# Designing a minibinder against 8-oxo-dGTP diphosphatase

The target is 8-oxo-dGTP diphosphatase from Bacillota.

Target sequence: MKTVDVVCGALIRNGKVMIARRVSDVSGGWYEFPGGKVEPGETGPEALKREWQEELGMEITDIQWLADGEDRQPDGLIRLRCYTCTSTQDPELRVHDDMVWTTPDHIYDWHFFESDRHLVEALKRRMEGDALHRQTGPQGDAG

Starting binder: SREEIRRRFRELVEELKEMAEEVLRFLREAGESAEEARRRFDKLIERVNRVIRFFEYALGEDEEEDRELLRRFQEFMRRVEERFEELMR

Predicted complex (target, then binder):
């Protein structure tokens, strides 16, 4: 059986990351990094751009691979790839019923998937690395 | 294929139903560890929501057959939640 490739995006703005809760979840839902299925012929970044436009009405830029999800195991069905991204637009919630700005240190103050903890840890390292470059390096916030 | 994905989803659903029955049985019989029962239930619900999200990604919601399969699973889990909360009182 072929696996289904899925992408998700961690939108970073002003030292925070956006998470959103889908309306269809049991028990009021859980927050996620928004995303969706990679369609035939798409790269991961192309799929992420399309999904964010469809779900949130947002154009995203600066898409960089962050980490892969770990839920390839007994399900074998889904392969998750997470990217960081940026945008200047505000979201339009089309399939989500809530959105919050948080940080890796506070993300679990919300009902956020524990199975995504390694993504949160990768995000924390990325965001700390970016802050250090902004503070000290010639390539601070150029990208 | 979509049919293979549906079959695998049905298998996951049956596994989760069995786990739900085990959590409910543990709570009824164990008695002393309400915190452990809550923790087990929360982990179950997280996995259920993860599976629902991936089902939506993998199959979409375009076909009535897929929507109905998802709806039935969500309703089952709602009833499990109700039974769990009743046992916790």
């Amino acid at each position: 059986m072929k696996t289904v490739d899925v992408v998700c995006g961690a939108l970073i703005r002003n030292g925070k990351v956006m998470i959103a809760r889908r309306v269809s979840d049991v028990s009021g839902g859980w927050y996620e990094f928004p995303g969706g299925k990679v369609e035939p012929g798409e790269t991961g970044p192309e799929a992420l751009k399309r999904e964010w436009q469809e779900e949130l009405g947002m154009e995203i830029t600066d898409i960089q691979w962050l980490a892969d999800g770990e839920d390839r195991q007994p399900d074998g069905l889904i392969r998750l790839r997470c990217y960081t991204c940026t945008s200047t637009q505000d979201p339009e919630l089309r399939v989500h019923d809530d959105m919050v700005w948080t940080t890796p240190d506070h993300i679990y103050d919300w009902h956020f998937f524990e199975s995504d903890r390694h993504l949160v840890e990768a995000l924390k390292r990325r965001m700390e690395g970016d802050a250090l470059h902004r503070q000290t390096g010639p390539q601070g916030d150029a990208g | 294929s979509r049919e293979e994905i549906r079959r695998r989803f049905r298998e996951l659903v049956e596994e989760l139903k069995e786990m739900a029955e085990e959590v409910l049985r543990f709570l009824r019989e164990a008695g002393e560890s309400a915190e452990e029962a809550r923790r087990r239930f929360d982990k179950l619900i997280e996995r259920v929501n993860r599976v629902i999200r991936f089902f939506e990604y993998a199959l979409g919601e375009d076909e009535e057959e897929d929507r109905e399969l998802l709806r039935r699973f969500q309703e089952f889990m709602r009833r499990v939640e109700e039974r769990f909360e009743e046992l916790m009182r």

All structures and binding effects here are model predictions, and experiments might show something different.

## 1. p.Asn49Met

Asn49, in the binder's second helix, touches target Asp25, Trp30 and Phe113 and hydrogen-bonds to the Val26 backbone. What happens when methionine replaces it?

Prediction: The effect is positive, and this variant becomes the parent. Met49 gives up the hydrogen bond and lies against target Val26, Trp30 and Phe113. A flexible, nonpolar side chain probably suits this greasy patch better than an amide.

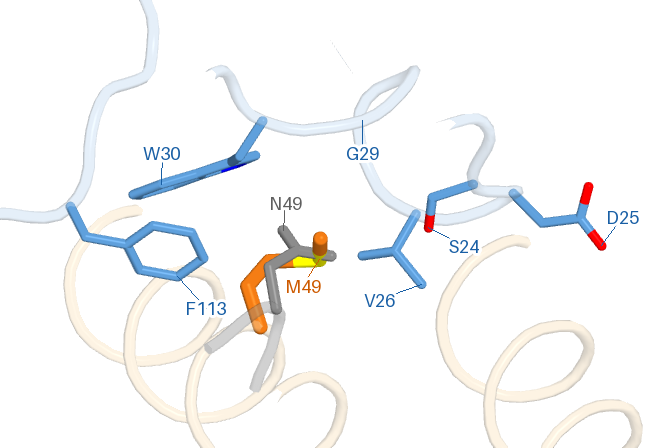
Close-up of p.Asn49Met near target Val26, Trp30 and Phe113, with the old side chain gray, the new one orange and target residues blue. These views use one predicted model apiece and draw its polar contacts as dashes; some don't hold up in repeat predictions, and the text doesn't count them.

## 2. p.Phe54Thr/p.Ala58Phe/p.Arg78His

In helix 2, Phe54 contacts target Lys2, Gln73 and Gly76 through Ile78, while Ala58 grazes Lys2 and Val4. Arg78, in helix 3, brushes target Asp25. How do these mutations fare together?

Prediction: A loss, so the parent stays. Thr54 keeps only target Gln73 and Ile78, Phe58 covers much of the vacated surface, and His78 hydrogen-bonds to the Asp25 backbone. The relocated ring may be a poor substitute, though no single mutation can be blamed.

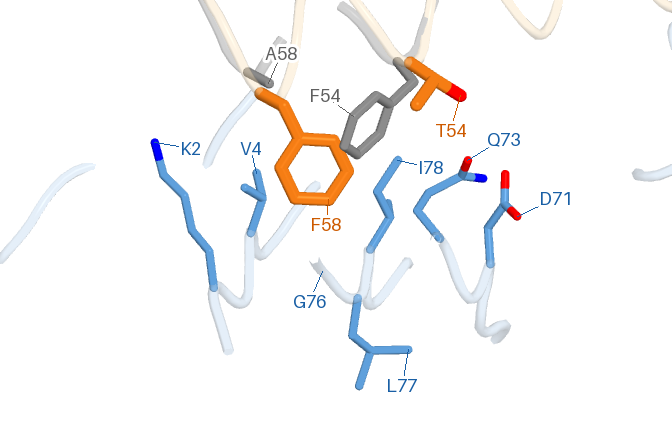
p.Phe54Thr/p.Ala58Phe near target Lys2, Val4, Gln73 and Ile78.

## 3. p.Leu12Arg/p.Asp42Phe/p.Gln74Ile

Leu12 (helix 1) and Asp42 (helix 2) make no lasting target contact. Gln74 (helix 3) hydrogen-bonds to target Ser24 and touches Val26. What does changing all three do?

Prediction: A gain, and all three are carried forward. Arg12 forms a salt bridge with target Asp75, Phe42 meets Trp30 and His111, and Ile74 stays against Val26 without the hydrogen bond. Added charge pairing and nonpolar contact plausibly help, but their shares cannot be separated.

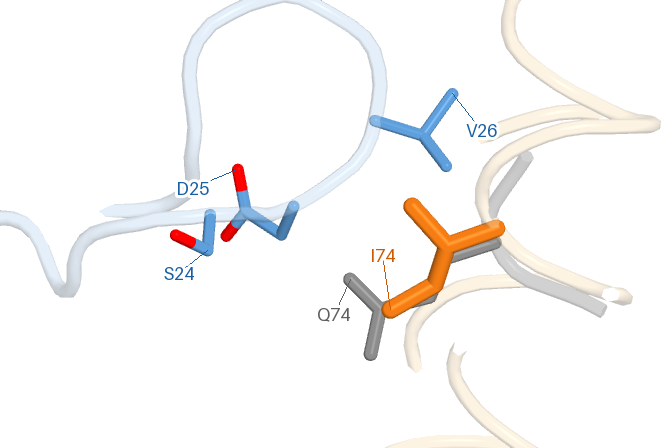
p.Gln74Ile beside target Ser24, Asp25 and Val26.

## 4. p.Glu46Met/p.Phe54Ser/p.Tyr57Ser

Along helix 2, Glu46 contacts target Trp30 and Glu114, Phe54 the region around Gly76, and Tyr57 Val4, Val6, Lys37 and Ile78. How does the binder respond?

Prediction: The effect is strongly negative, with no reliable placement on the target, and the parent stands. Trading aromatic rings for serines probably removes important packing, although the Glu46 mutation may also contribute.

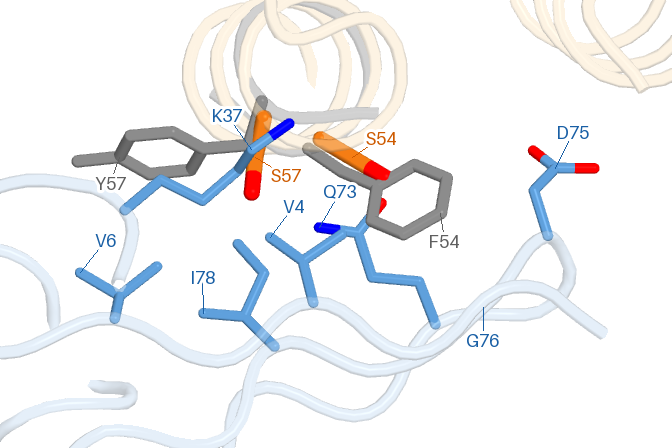
p.Phe54Ser/p.Tyr57Ser laid onto the parent's pose, near target Val4, Val6, Gln73 and Ile78.

## 5. p.Arg50Thr

Arg50, in helix 2, forms a salt bridge with target Asp71, hydrogen-bonds to Arg72 and Gln73, and touches Phe113. What does threonine do here?

Prediction: It brings a loss and is dropped. Thr50 keeps target Gln73 and Phe113 but loses Asp71 and Arg72, suggesting that arginine's reach and charge matter.

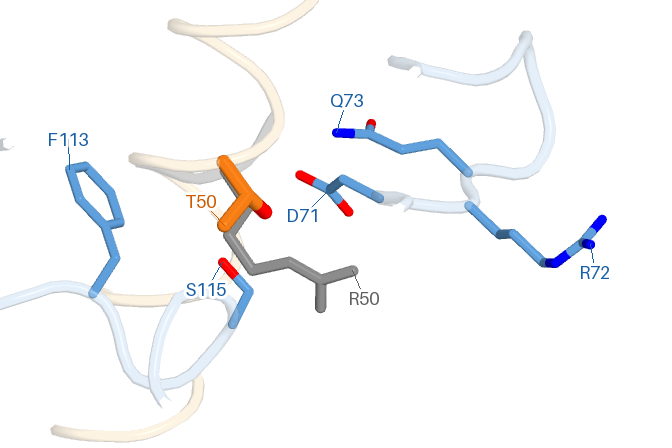
p.Arg50Thr near target Asp71, Arg72, Gln73 and Phe113.

## 6. p.Phe54Leu

Binder Phe54 rests against target Lys2, Gln73 and Asp75 through Ile78. What follows from a smaller side chain that is still hydrophobic?

Prediction: A large loss, leaving the parent in place. The binder shifts, Leu54 touches only target Asp71 and Ile78, and binder Arg12 loses its salt bridge. The broad, flat ring may help seat the helix.

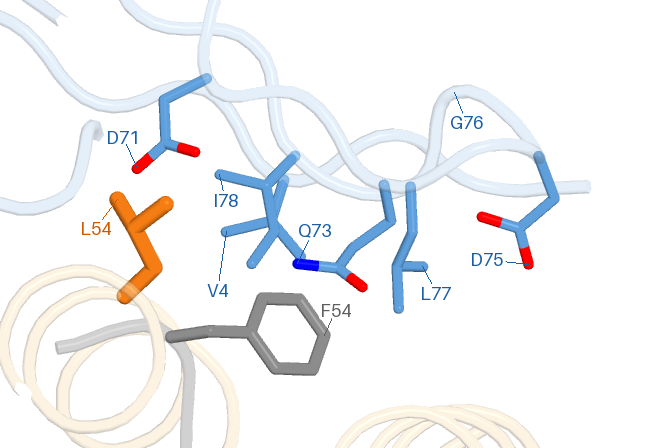
p.Phe54Leu near target Asp71, Gln73, Asp75 and Ile78.

## 7. p.Glu81His

Glu81, in helix 3, touches target Val26 and hydrogen-bonds to Ser27. How does histidine compare?

Prediction: The effect is positive, making this the new parent. His81 simply leans on target Ser27, while binder Glu56 gains a salt bridge to target Arg22. Removing negative charge near the loop carrying target Asp25 may help, but the lost hydrogen bonds leave the explanation uncertain.

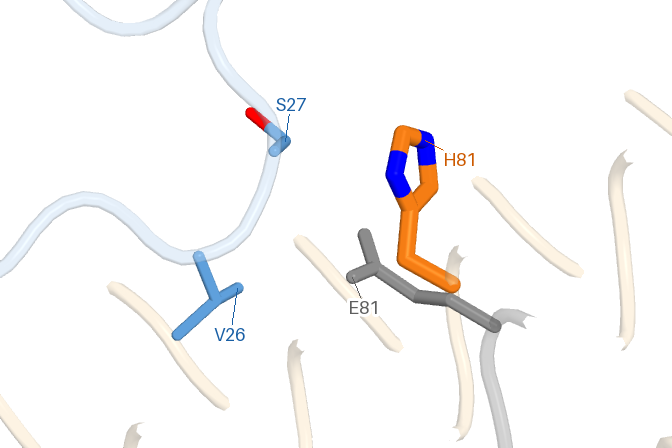
p.Glu81His beside target Val26 and Ser27.

## 8. p.Val23Ile/p.Phe54Leu/p.Arg83Glu

Binder Val23 (helix 1) and Arg83 (helix 3) lack steady target contacts, whereas Phe54 touches target Lys2, Gln73, Asp75, Gly76 and Ile78. What is the combined effect?

Prediction: Strongly negative, and nothing is kept. No dependable binding arrangement emerges. Leu54 is the likeliest cause, given its earlier result alone.

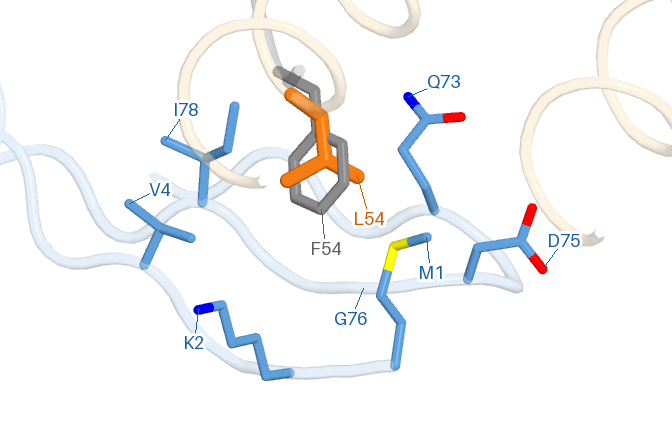
p.Phe54Leu near target Lys2, Gln73, Gly76 and Ile78.

## 9. p.Phe54Leu

With His81 in the parent, binder Phe54 still spans target Lys2 and the loop around Gly76. How does leucine alone fare in this background?

Prediction: The loss is again large, and Phe54 stays. Leu54 retains target Gln73, Asp75, Gly76 and Ile78 but misses Lys2. Touching similar residues apparently does not reproduce the ring's fit.

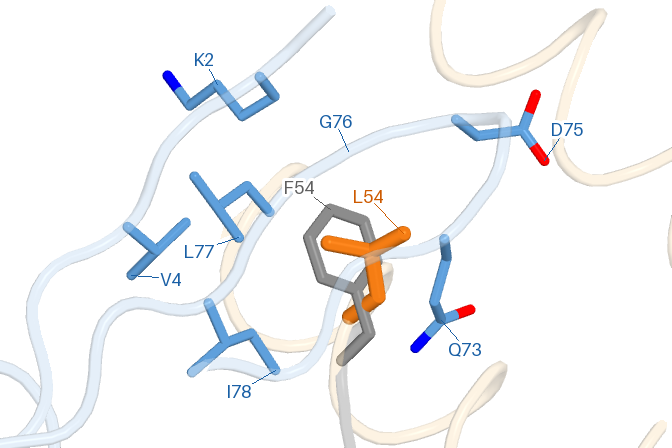
p.Phe54Leu near target Lys2, Gln73, Asp75 and Ile78.

## 10. p.Ile52Ala

Ile52, in helix 2, only skims target Ser24 and Val26. What happens when it shrinks to alanine?

Prediction: A large loss rules the variant out. Ala52 has no steady target contact, and binder Glu56 loses its bonds to target Arg22 and Ser24. Isoleucine may support the binder's own packing and so position its neighbors.

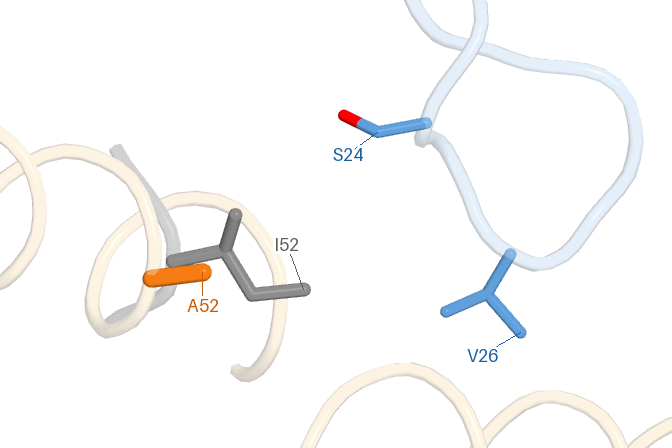
p.Ile52Ala near target Ser24 and Val26.

## 11. p.Ile52Thr

Threonine is branched like isoleucine, but smaller and polar. What does it do in place of binder Ile52, at the fringe of target Ser24 and Val26?

Prediction: The effect is strongly negative, so Ile52 remains. Thr52 makes no lasting target contact, and binder Arg53 parts from target Ile78 and Phe113. Both replacements suggest a need for hydrophobic bulk.

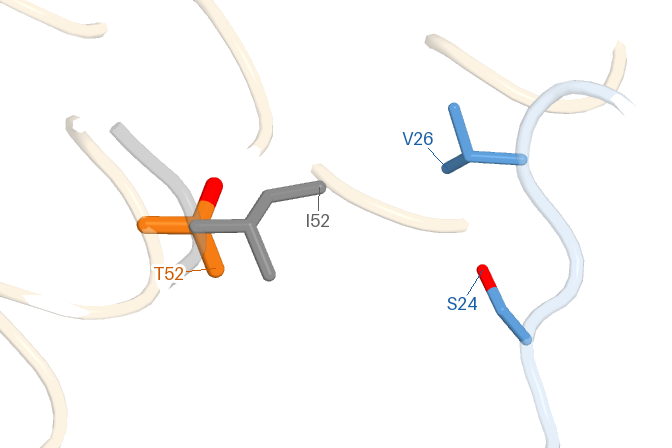
p.Ile52Thr near target Ser24 and Val26.

## 12. p.Ala58Leu

Binder Ala58 lightly touches target Lys2 and Val4. What does a larger side chain bring?

Prediction: A loss, and the parent is unchanged. Leu58 reaches both residues, but binder Ile5 and Phe54 lose target Lys2. Bulk here may displace existing contacts, which would also fit the variant containing Phe58.

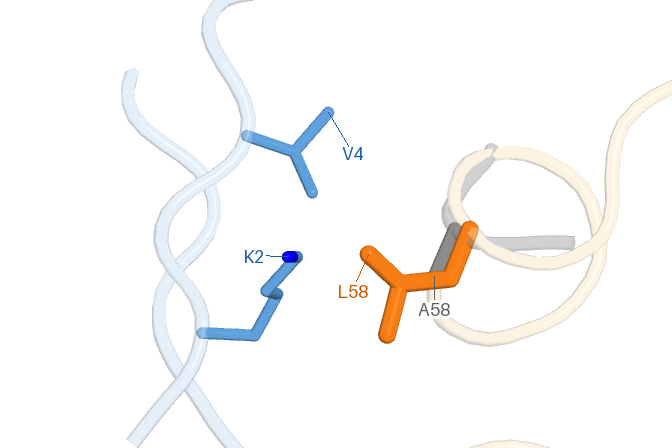
p.Ala58Leu beside target Lys2 and Val4.

## 13. p.Glu56Lys

Glu56, in helix 2, pairs with target Arg22 and hydrogen-bonds to Ser24. What does reversing its charge do?

Prediction: The effect is negative, and Glu56 is retained. Lys56 forms a salt bridge with target Asp25 instead, while binder Arg78 loses target Val23 and Val26. The new pairing apparently cannot replace the original network.

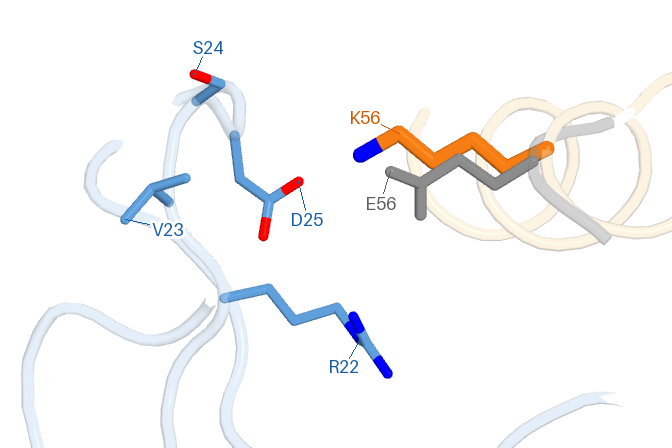
p.Glu56Lys near target Arg22, Ser24 and Asp25.

## 14. p.Val51Leu

Val51, in helix 2, makes only glancing contact with target Gln73. How does leucine fare?

Prediction: This mutation gives a loss and is set aside. Leu51 hardly touches target Gln73 either, and the contacts do not explain the decline.

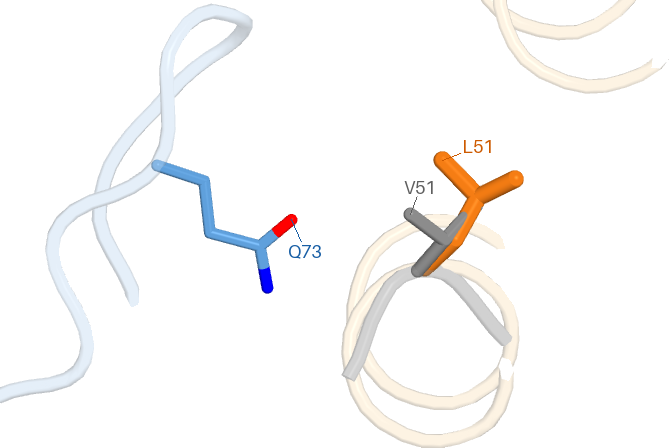
p.Val51Leu near target Gln73.

## 15. p.Ile45Met

Ile45, in helix 2, sits against target Val26 and Trp30. What changes with methionine?

Prediction: The effect is about neutral, and the parent stays. Met45 keeps target Trp30 but loses Val26, suggesting some latitude in hydrophobic shape.

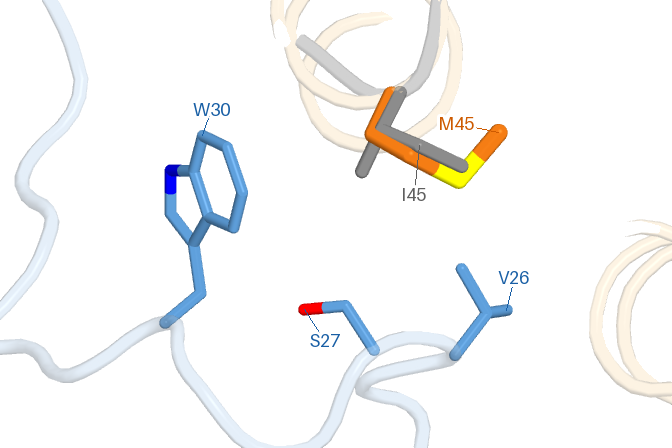
p.Ile45Met near target Val26, Ser27 and Trp30.

## 16. p.Phe55Asn

Phe55, in helix 2, lies against target Asp75. What happens with a small polar residue?

Prediction: There is essentially no change, and Phe55 is kept. Asn55 has no steady target contact, so the ring's contact with the aspartate probably adds little.

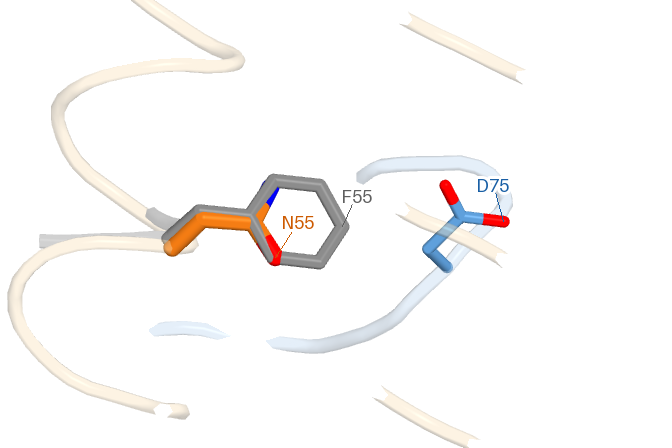
p.Phe55Asn near target Asp75.

## 17. p.Val51Pro

Binder Val51 sits mid-helix, just brushing target Gln73. What does proline do there?

Prediction: It causes a large loss and is discarded. Pro51 contacts target Gln73, but binder Met49 loses target Asp25 and Trp30. Proline cannot donate a backbone hydrogen bond and probably distorts the main binding helix.

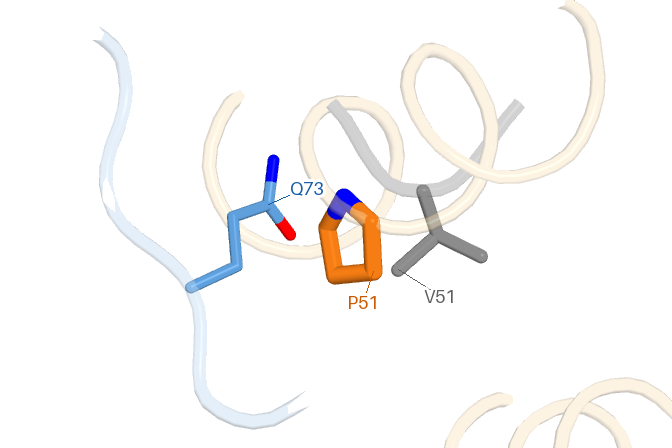
p.Val51Pro near target Gln73.

## 18. p.Phe55Arg

Binder Phe55 touches the acidic target Asp75. How does a positive charge compare?

Prediction: The effect is negative, so the parent holds. Arg55 forms no lasting salt bridge or other target contact. Since asparagine is tolerated, arginine's charge or length is a likelier cause than the missing ring.

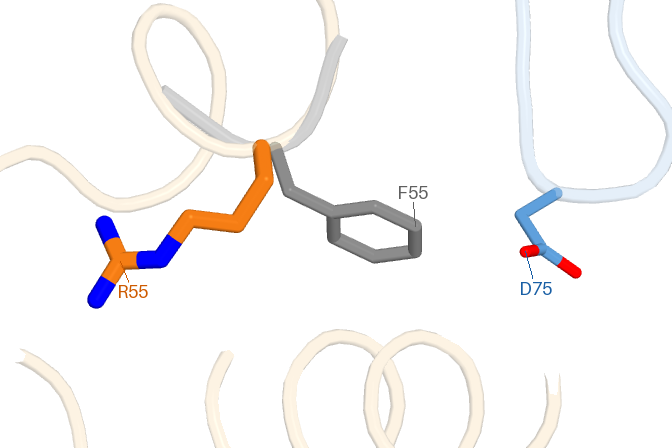
p.Phe55Arg near target Asp75.

## 19. p.Ile45Met/p.Phe54Leu/p.Arg71Glu

Binder Ile45 touches target Val26 and Trp30, Phe54 covers the region around target Gly76, and binder Arg71 (helix 3) has no steady target contact. What do these mutations do together?

Prediction: The loss is large, the binder cannot be placed with confidence, and the parent stays. The single variants point toward Leu54 rather than Met45, while Glu71 is untested alone.

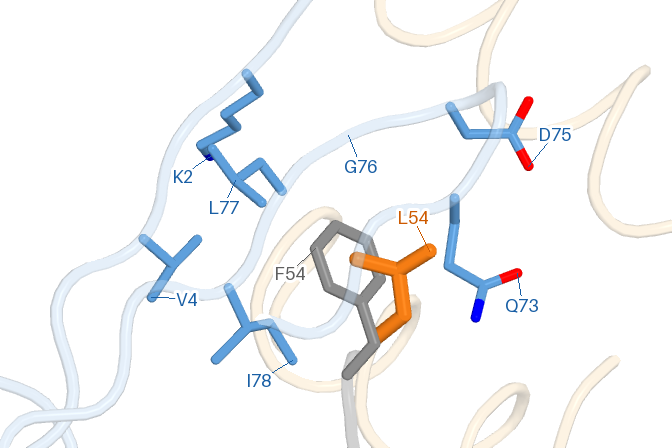
p.Phe54Leu near target Lys2, Gln73, Asp75 and Ile78.

## The best design

Variant 7 is best overall, carrying p.Leu12Arg/p.Asp42Phe/p.Asn49Met/p.Gln74Ile/p.Glu81His. It shows a large predicted gain over the start, with a confidently modelled interface.

Final binder: SREEIRRRFRERVEELKEMAEEVLRFLREAGESAEEARRRFFKLIERVMRVIRFFEYALGEDEEEDRELLRRFIEFMRRVHERFEELMR

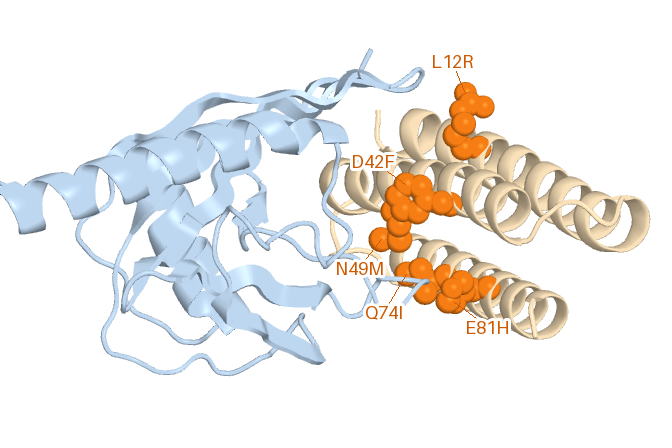
The final complex, with the target pale blue, the binder pale orange and side chains that differ from the start as orange spheres.

## What this target wants

The predictions favor an interface carried by helix 2. Binder position 54 needs phenylalanine's broad ring against target Lys2, Gln73, Gly76 and Ile78, and position 49 prefers nonpolar methionine against target Val26, Trp30 and Phe113. Binder Phe42, Ile45, Tyr57 and Ile74 extend the packing, though only position 45 is tested alone, and it also accepts methionine.

Charge is favored where it has a partner: binder Arg50 with target Asp71, binder Glu56 with target Arg22 and, less certainly, binder Arg12 with target Asp75. Histidine is preferred to glutamate at binder position 81, and Ile52 matters despite its slight target contact.

On the binder, the predictions argue against shrinking Phe54 or Ile52, enlarging Ala58, shortening Arg50, reversing the charge of Glu56, placing arginine at 55, or replacing Val51 with leucine or especially proline.